Mutations in a nanobody modelled against a Campylobacter fetus response regulator

A tyrosine at the end of a β-strand marked one edge of the site examined here, on a response regulator transcription factor from Campylobacter fetus (the sequence may be a single domain of it). The site spanned that strand, a neighbouring helix and the N-terminal residues, and the binder was a 122-residue nanobody. All structures and binding effects below were computed, not observed.

Target sequence: MRLGKLKGFDILVVEDCYMARTALKLGLKQYCRCYYEASNGSKGIEIFKNHKIDIIITGIHMPLLNGLEMIEDIKKVKPQQSFIVITSYDTL

Starting nanobody: QVQLQESGGGSVQPGGSLTLSCAASGYTLSNSIVGWFRQAPGKENEGVAAISAIDSKTTYADSVKGRFTISRDNAKDTVYLRMNSLKPEDTAIYYCASFDLDLDELRVTEYWGQGTQVTVSS

Predicted starting complex, target first:
């Protein structure tokens, strides 16, 4: 995978696990234009509404509003929004 | 079997050095972001360092800059954390994690190690 593909894109990472969110920030922020993060789906939607977001990288199992609910709500507003889902090896 | 495993932890005196290893088996780290994390007793987990597979760019937490070095050996599918000038506040369980990104398949797969203890005391 070429992280250079993220150049010029605004990225939102939605992940409730602090360690996972921190790892993604440390590895991705320097490759994209603007980097946003949220710890739950409700905060993720807030950021999506207030910023131009090209790619949303999200976990599924999160408190408050889970990742699937967040994806469904965002697709009602922007059906073509790009998503990448984070899955743990243990759950594959 | 797919796994990610840390090694190299132990006890050292202040000012000492240790090198931690994070080895992948059953998959390669070539497309992964690899990060080191630590959890000290009574404290929140914190990110320590990360390295990209593509151009091996590195990022460090402010608390470890100049003392810790992350590096990668692609031939061994291993990432290292060289820790110099260790302080008592570096005492923690250290975890590595990899995040394998596949933009063509639109997925991220995360792998976590079991953790290795580092203790810095007189």
């Amino acid at each position: 995978m070429r992280l250079g593909k993220l150049k010029g894109f605004d990225i939102l990472v939605v992940e409730d696990c602090y360690m996972a969110r921190t790892a993604l920030k440390l590895g991705l922020k320097q490759y994209c234009r603007c980097y946003y993060e949220a710890s739950n789906g409700s905060k993720g939607i807030e950021i999506f509404k207030n910023h131009k977001i090209d790619i949303i990288i999200t976990g599924i199992h999160m408190p408050l509003l889970n990742g699937l609910e967040m994806i469904e709500d965002i697709k009602k507003v922007k059906p073509q929004q790009s998503f990448i889902v984070i899955t743990s090896y243990d759950t594959l | 079997q797919v796994q990610l495993q840390e090694s190299g932890g132990g006890s050292v005196q202040p000012g000492g050095s240790l090198t931690l290893s994070c080895a992948a088996s059953g998959y390669t780290l070539s497309n992964s972001i690899v990060g080191w994390f630590r959890q000290a007793p009574g404290k929140e987990n914190e990110g320590v360092a990360a390295i990209s597979a593509i151009d091996s760019k590195t990022t460090y937490a402010d608390s470890v800059k100049g003392r810790f070095t992350i590096s990668r050996d692609n031939a061994k599918d291993t990432v290292y954390l060289r820790m110099n000038s260790l302080k008592p506040e570096d005492t923690a369980i250290y975890y590595c994690a990899s995040f394998d990104l596949d933009l063509d398949e639109l997925r991220v797969t995360e792998y976590w190690g079991q953790g290795t203890q580092v203790t810095v005391s007189s």

Numbering runs sequentially along each chain and follows no antibody scheme. In the starting model, CDR3 residues Val108 and Glu110 paired through their backbone with the target strand at Val85, Thr87 and Tyr89, while Asp104 formed a salt bridge with target Lys5. Binder Ile33, Phe37, Phe99 and much of CDR2 covered the target helix from Met19 to Tyr31. Each design was made from, and compared with, the best design so far, called the reference, which at first was the starting nanobody.

Design 1. In complex with the target, the CDR3 mutation Val108Gln was predicted to reduce affinity. Valine had rested against target Ile84 and Ile86. Glutamine kept the backbone hydrogen bonds and the Ile86 contact but lost Ile84. A polar amide was probably a poor match for this hydrophobic face of the strand, and the mutation was dropped.

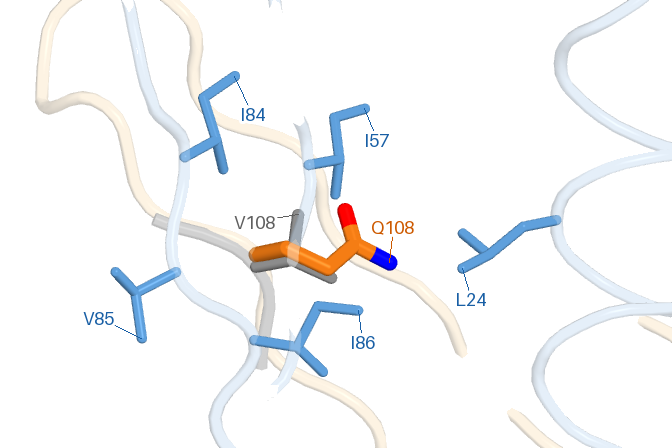
Val108Gln near target Ile84, Val85 and Ile86, with the old side chain in gray, the new one in orange and target residues in blue. The close-ups each come from a single predicted structure, whose polar contacts are dashed; the text follows the consensus of the predictions, so the two can differ.

Design 2. Leu101Glu, Leu103Ile and Tyr111Phe, all in CDR3, were evaluated together and gave a looser predicted binder than the reference. Position 101 traded target Met1 and Leu28 for Leu3, and position 103 moved from target Met1 and Lys5 to Arg2, Leu6 and Ile84. Phe111 still met target Tyr89. A carboxylate among nonpolar side chains was a plausible cost, though untested alone. None was kept.

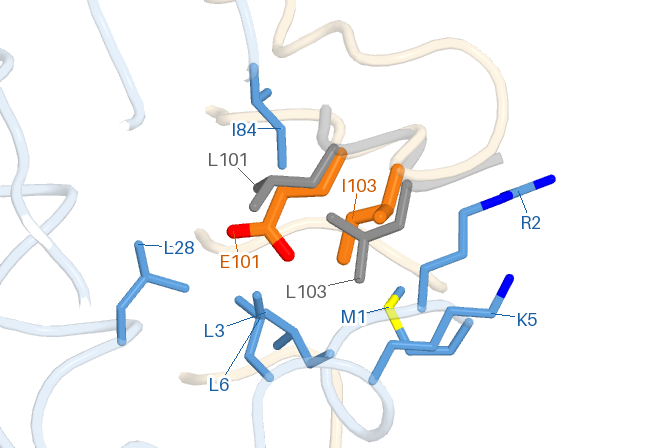
Leu103Ile and Leu101Glu near target Met1, Leu3, Lys5, Leu28 and Ile84.

Design 3. Given Asn31Ser in CDR1 with Val108Leu and Glu110Ile in CDR3, the model expected essentially unaltered binding. Position 31 lost a marginal contact with target Met1. Leu108 exchanged target Ile84 for Leu24, and Ile110 gave up the hydrogen bond to target Ser88 while reaching Ala20. Strand pairing survived, but the Asp104 salt bridge did not. New nonpolar contacts may have offset the lost polar ones, and the reference stood.

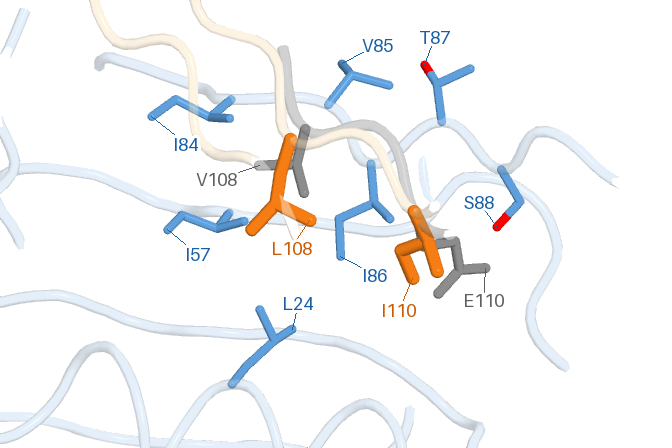
Val108Leu and Glu110Ile near target Leu24, Ile84, Ile86 and Ser88.

Design 4. The combination of Asn31Tyr, Ser52Asn (CDR2), Phe99Val and Leu106Ile (both CDR3) was predicted to reduce affinity sharply and was discarded. No reliable complex emerged, so the new contacts were unknown. Previously, Phe99 had covered target Ala20, Ala23 and Leu24, Ser52 had hydrogen-bonded to target Tyr31, and Leu106 had met target Ile84. Removing the ring at 99 may have left the helix poorly covered, but the cause could not be isolated.

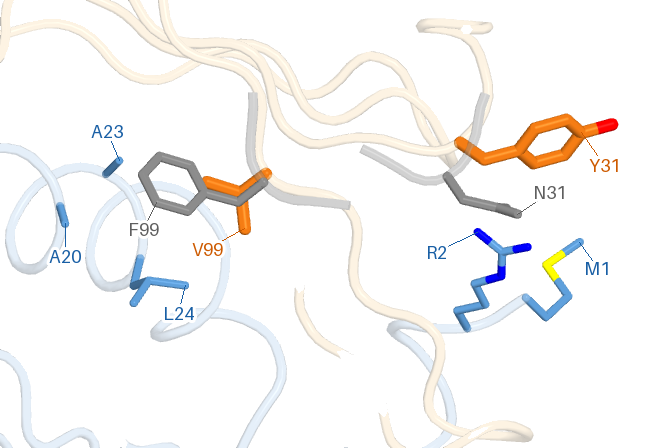
Phe99Val and Asn31Tyr with target Met1, Ala20, Ala23 and Leu24.

Design 5. Tyr111Ile, evaluated alone, gave a binder predicted to be about as tight as the reference. Isoleucine lay against target Tyr89 just as tyrosine had, suggesting that this contact required neither a ring nor a hydroxyl. The mutation was not adopted.

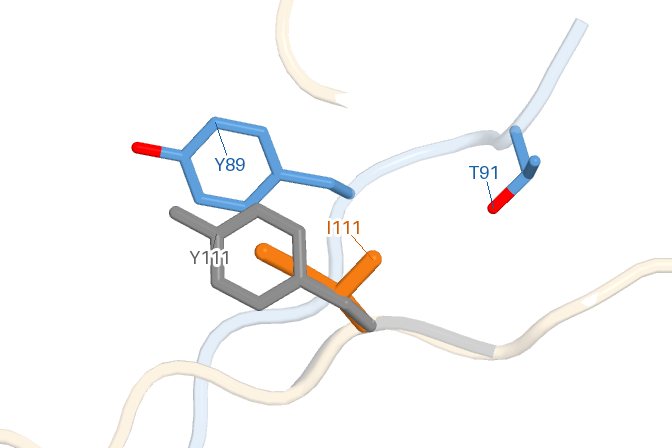
Tyr111Ile beside target Tyr89 and Thr91.

Design 6. With Asn31Ser, Leu101His and Asp104Phe, the model expected greatly diminished binding. It could not place the nanobody with confidence. Asn31Ser had been tolerated in design 3, which directed suspicion to the other mutations: one put a polar ring where leucine had touched target Met1 and Leu28, and the other removed the charge facing target Lys5. The reference was retained.

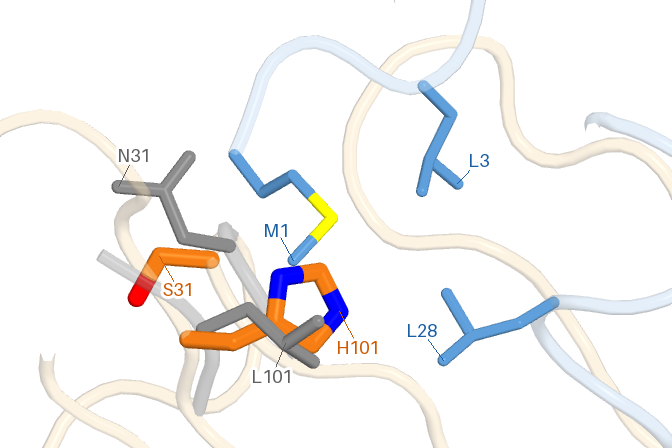
Leu101His and Asn31Ser with target Met1, Leu3 and Leu28.

Design 7. Ser52Thr and Lys57Tyr in CDR2, combined with Leu101Met and Leu103Gly, were predicted to lower affinity. Thr52 kept the hydrogen bond to target Tyr31 and added Leu3 and Gly27, but binder Tyr57 lost target Tyr31, and Met101 lost target Met1. Gly103, lacking a side chain, only grazed target Met1. The Asp104 salt bridge and the Leu106 contact with target Ile84 also disappeared, so glycine may have loosened this part of CDR3. The set was rejected.

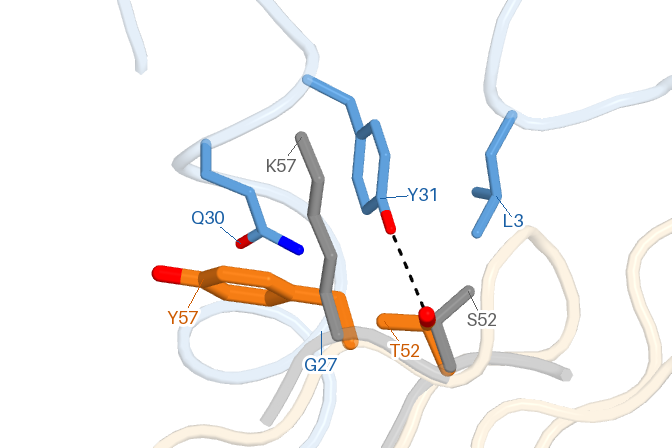
Ser52Thr and Lys57Tyr near target Leu3, Gly27, Gln30 and Tyr31.

Design 8. The variant carrying Ile54Tyr (CDR2), Glu110Tyr and Tyr111Ile was predicted to bind about as tightly as the reference. Tyr54 kept target Arg2 and Leu3 and added a hydrogen bond to the Met1 backbone. Tyr110 lay along target Ile86 to Ser88 without the glutamate's hydrogen bond, and Ile111 stayed on target Tyr89. Binder Val108 lost target Ile84, which may have cancelled any gain. Nothing was carried forward.

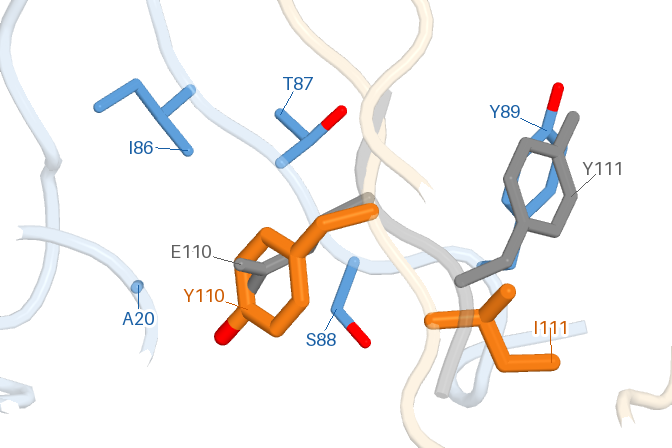
Glu110Tyr and Tyr111Ile near target Ile86, Thr87, Ser88 and Tyr89.

Design 9. Given Ile33Lys (CDR1), Ser52Arg and Arg107Ile (CDR3), the model expected much weaker binding. No dependable binding mode was found. Ile33 had sat against target Gly27 and Leu28, Ser52 against target Tyr31, and Arg107 only at the fringe of the strand. Long, charged side chains at 33 and 52 were probably hard to accommodate on the largely nonpolar helix. The design was set aside.

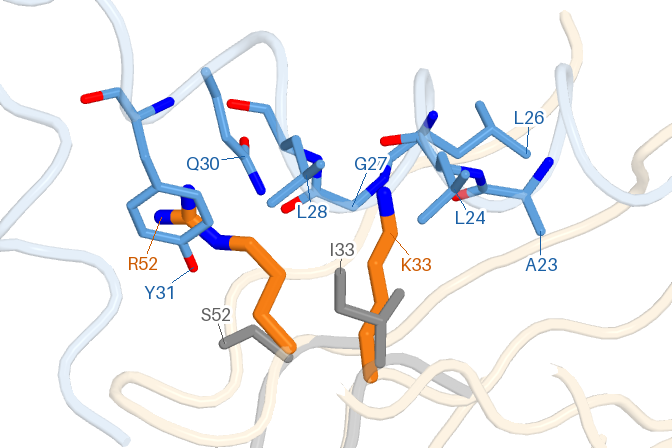
Ile33Lys and Ser52Arg, laid onto the reference pose, near target Gly27, Leu28 and Tyr31.

Design 10. Together, the CDR3 mutations Phe99Trp, Leu101Ile and Glu110Val were predicted to enhance affinity. Trp99 covered the same target residues as phenylalanine (Ala20, Ala23 and Leu24) with a larger ring. Ile101 kept target Leu28 but not Met1, and Val110 kept the strand pairing without the hydrogen bond to target Ser88. The pose shifted, bringing binder Ile33, Ser52 and Thr59 against target Ala23, Leu26 and Thr22, respectively. A better fit on the helix may explain the gain, although no single mutation could be credited. This design became the reference.

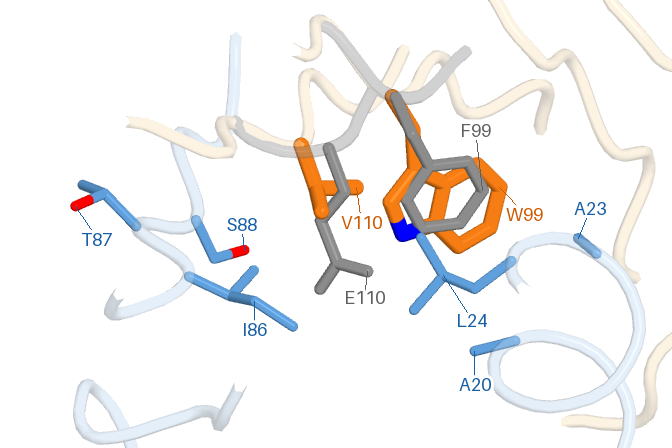
Glu110Val and Phe99Trp near target Ala20, Ala23, Leu24, Ile86 and Ser88.

Design 11. When Tyr111Arg was evaluated, the resulting binder was predicted to match the reference. Tyrosine had contacted target Tyr89 and Thr91, whereas arginine merely brushed Tyr89, and framework Trp112 lost its backbone hydrogen bonds to those residues. As in design 5, this edge of the interface appeared permissive. Tyr111 was retained.

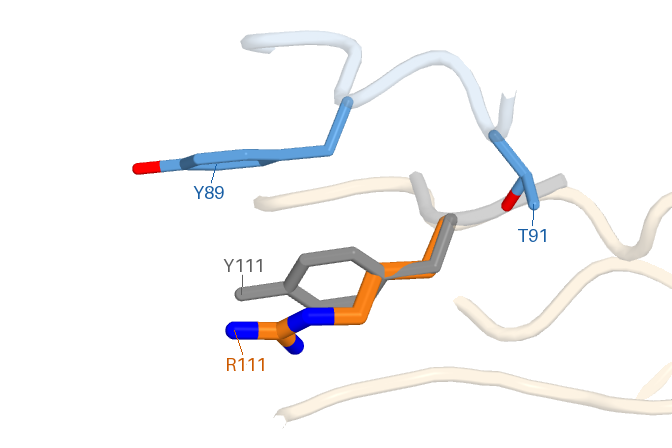
Tyr111Arg beside target Tyr89 and Thr91.

Design 12. Given Val108Ile, the model expected improved binding. Isoleucine kept target Ile84 and Ile86 and also reached target Ile57. The backbone, which in the reference bonded to target Thr87, regained its hydrogen bond to Val85. The added carbon probably filled hydrophobic space while preserving the β-branching that suits a strand, a feature that glutamine and leucine lacked. This design became the reference.

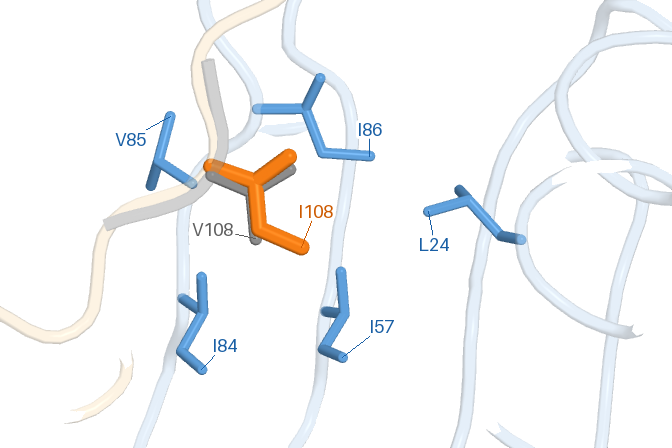
Val108Ile among target Leu24, Ile57, Ile84 and Ile86.

Design 13. The variant combining Asn31Asp, Ser52Val, Ala53Pro and Arg107Ile was predicted to have higher affinity. Val52 added target Gly27 to the Leu26 contact, and Ile107 settled against target Thr87, where arginine had only skimmed Ile84 and Val85. Asp31 and Pro53 came just within reach of target Met1, while Trp99 lost target Ala23. Compact nonpolar side chains at 52 and 107 may have suited the shifted pose, but their effects were not separated. All four mutations entered the reference.

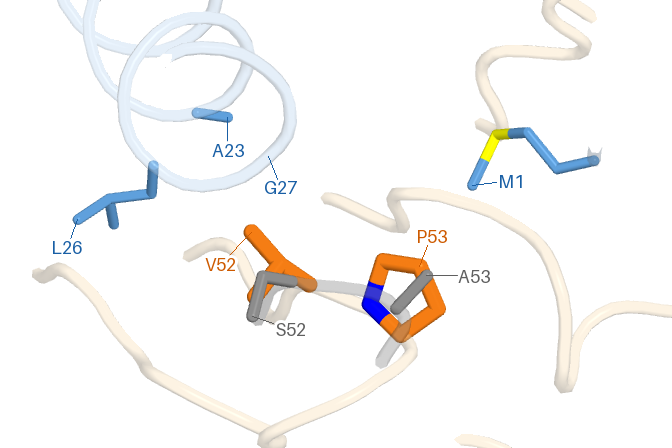
Ser52Val and Ala53Pro near target Met1, Leu26 and Gly27.

Design 14. Ile33Val, evaluated alone, produced a looser predicted binder than the reference. Isoleucine had spanned target Ala23 and Leu24, whereas valine reached only Ala23. The shorter side chain probably left a gap against the helix, and Ile33 was kept.

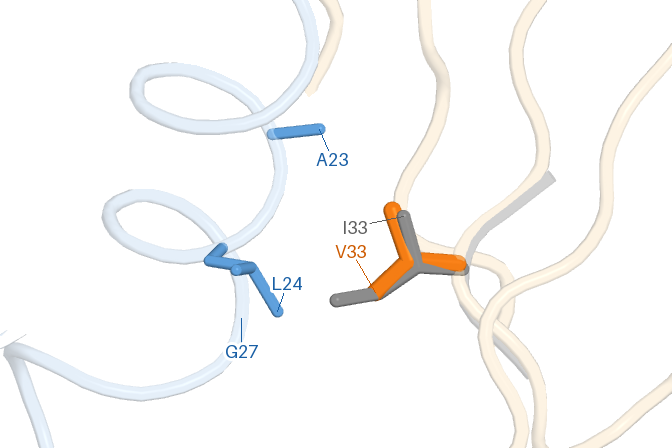
Ile33Val facing target Ala23, Leu24 and Gly27.

Design 15. With Pro53Trp, Asp104Tyr, Val110His and Tyr111Leu, the model expected markedly diminished binding. Trp53 found no stable contact, and Tyr104 replaced the salt bridge to target Lys5 with a glancing contact at Met1. His110 kept the strand pairing and touched target Ile86 to Ser88, while Leu111 remained on target Tyr89. The lost charge pair may have contributed, though design 3 had lost that bridge without penalty. The reference stood.

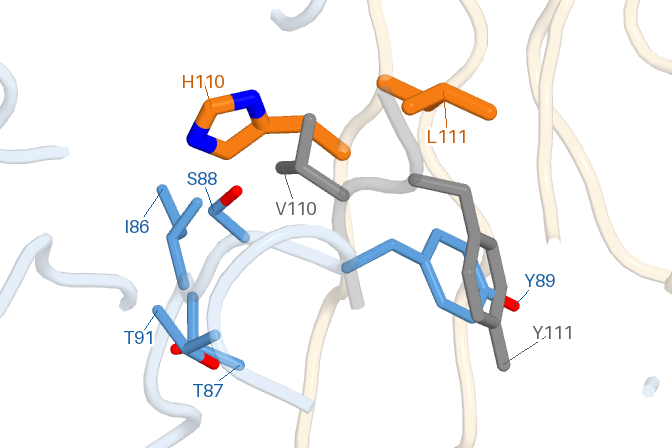
Val110His and Tyr111Leu near target Ile86, Thr87, Ser88 and Tyr89.

Design 16. Thr59Val (CDR2), Leu103Met and Leu106Tyr were together predicted to reduce affinity. Val59 added target Met19 to Thr22 and Leu26, Met103 added target Arg2 and Ile84 to Leu3, Lys5 and Leu6, and Tyr106 stayed on target Ile84. The broader contacts did not explain the decline, and the mutations were dropped.

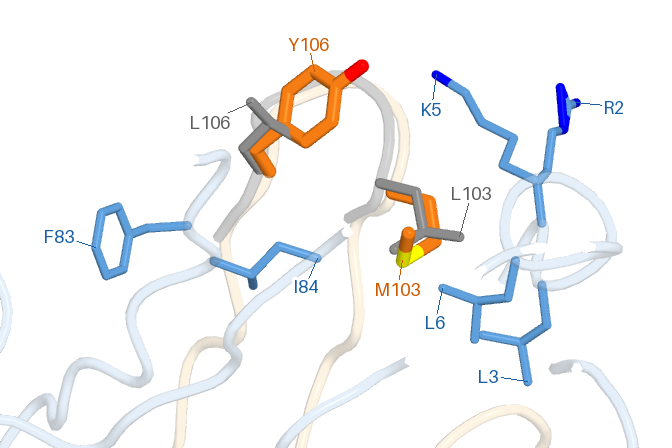
Leu103Met and Leu106Tyr near target Arg2, Leu3, Lys5, Leu6 and Ile84.

Design 17. Evaluated together, Ala50Thr (CDR2), Ile101Phe and Asp104Gln gave a far looser predicted binder. Position 50 moved from target Met19 to Ala23, and Phe101 extended beyond target Met1 to Leu3 and Leu28. Neutral Gln104 lost target Lys5 and found no other partner. Binder Thr59 and Ile107 also lost target Leu26 and Thr87, respectively, so the added bulk may have unseated the nanobody as the salt bridge was removed. None was adopted.

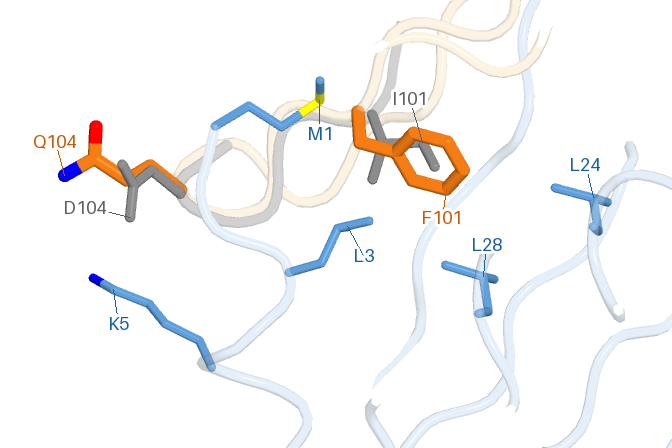
Ile101Phe and Asp104Gln near target Met1, Leu3, Lys5 and Leu28.

Design 18. Given Asp31Phe, Leu106Thr, Ile108Tyr and Val110Met, the model expected a large loss of binding. Phe31 made no lasting contact. Thr106 bonded to the backbone of target Val85 but lost Ile84, Tyr108 no longer reached target Ile57, and Met110 moved from target Ser88 to Ala20 and Ile86. Strand pairing persisted, yet binder Ile33 lost target Ala23 and Leu24. Larger side chains along the strand may have pushed the nanobody off the helix. The reference was unchanged.

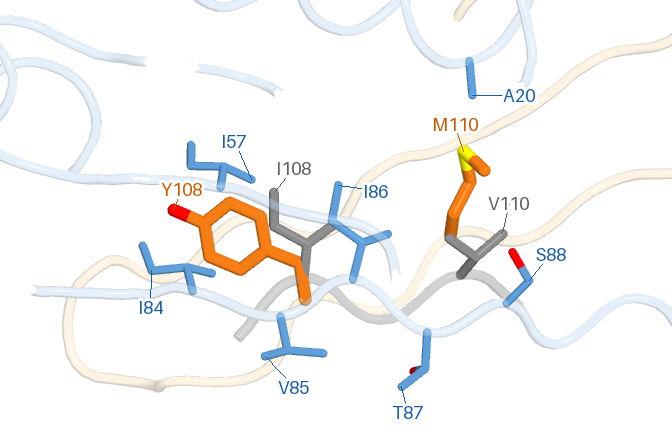
Ile108Tyr and Val110Met near target Ala20, Ile57, Ile84, Ile86 and Ser88.

Design 19. The combination of Ile33Leu, Leu103Ile, Leu106Met and Ile108Ser was predicted to reduce affinity severely and was rejected. Leu33 added target Met1, Met106 added target Ile55, and Ile103 lost target Lys5 while bonding to the Arg2 backbone. Ser108 lost target Ile57 and Ile84 as well as the backbone bond to Val85. In view of designs 1 and 12, the small polar residue at 108 was the likeliest cause.

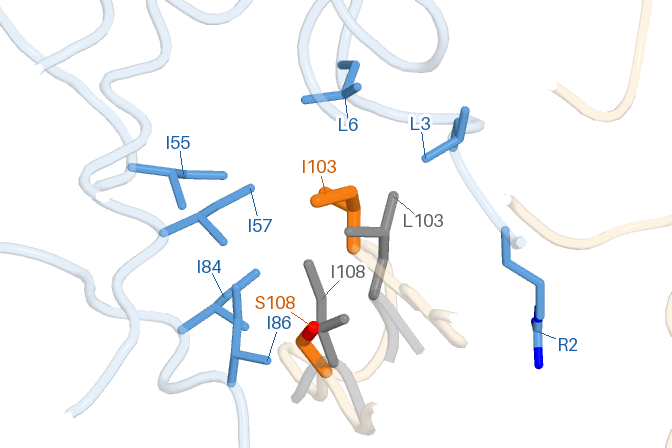
Leu103Ile and Ile108Ser near target Arg2, Leu3, Leu6, Ile57, Ile84 and Ile86.

Design 13 was the best overall, with a confidently modelled interface and far better predicted binding than the starting nanobody. It carried Asn31Asp, Ser52Val, Ala53Pro, Phe99Trp, Leu101Ile, Arg107Ile, Val108Ile and Glu110Val.

Final nanobody: QVQLQESGGGSVQPGGSLTLSCAASGYTLSDSIVGWFRQAPGKENEGVAAIVPIDSKTTYADSVKGRFTISRDNAKDTVYLRMNSLKPEDTAIYYCASWDIDLDELIITVYWGQGTQVTVSS

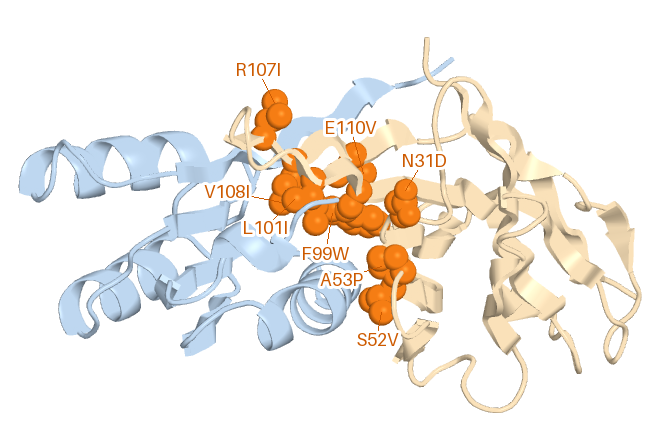
The final complex, with the target in pale blue, the binder in pale orange and side chains that differ from the start as orange spheres.

Overall, the predictions favored a CDR3 that paired its backbone with target Val85, Thr87 and Tyr89, supported by closely fitting nonpolar side chains. Single mutations gave the firmest evidence: isoleucine was preferred at binder position 108, against target Ile57, Ile84 and Ile86, and at 33, against target Ala23 and Leu24, whereas 111 was tolerant. Grouped mutations supported tryptophan at 99 and valine at 52 over the helix, isoleucine at 101 near the target's N-terminus, and β-branched nonpolar residues at 107 and 110 along the strand. Every design that replaced Leu103, Leu106 or the Asp104 facing target Lys5 was predicted to bind worse, though always with other mutations present. The predictions argued against polar or bulky residues at 101 and 108, against shortening Ile33, and against long charged side chains at 33 and 52. Extra contacts alone did not reliably improve predicted binding.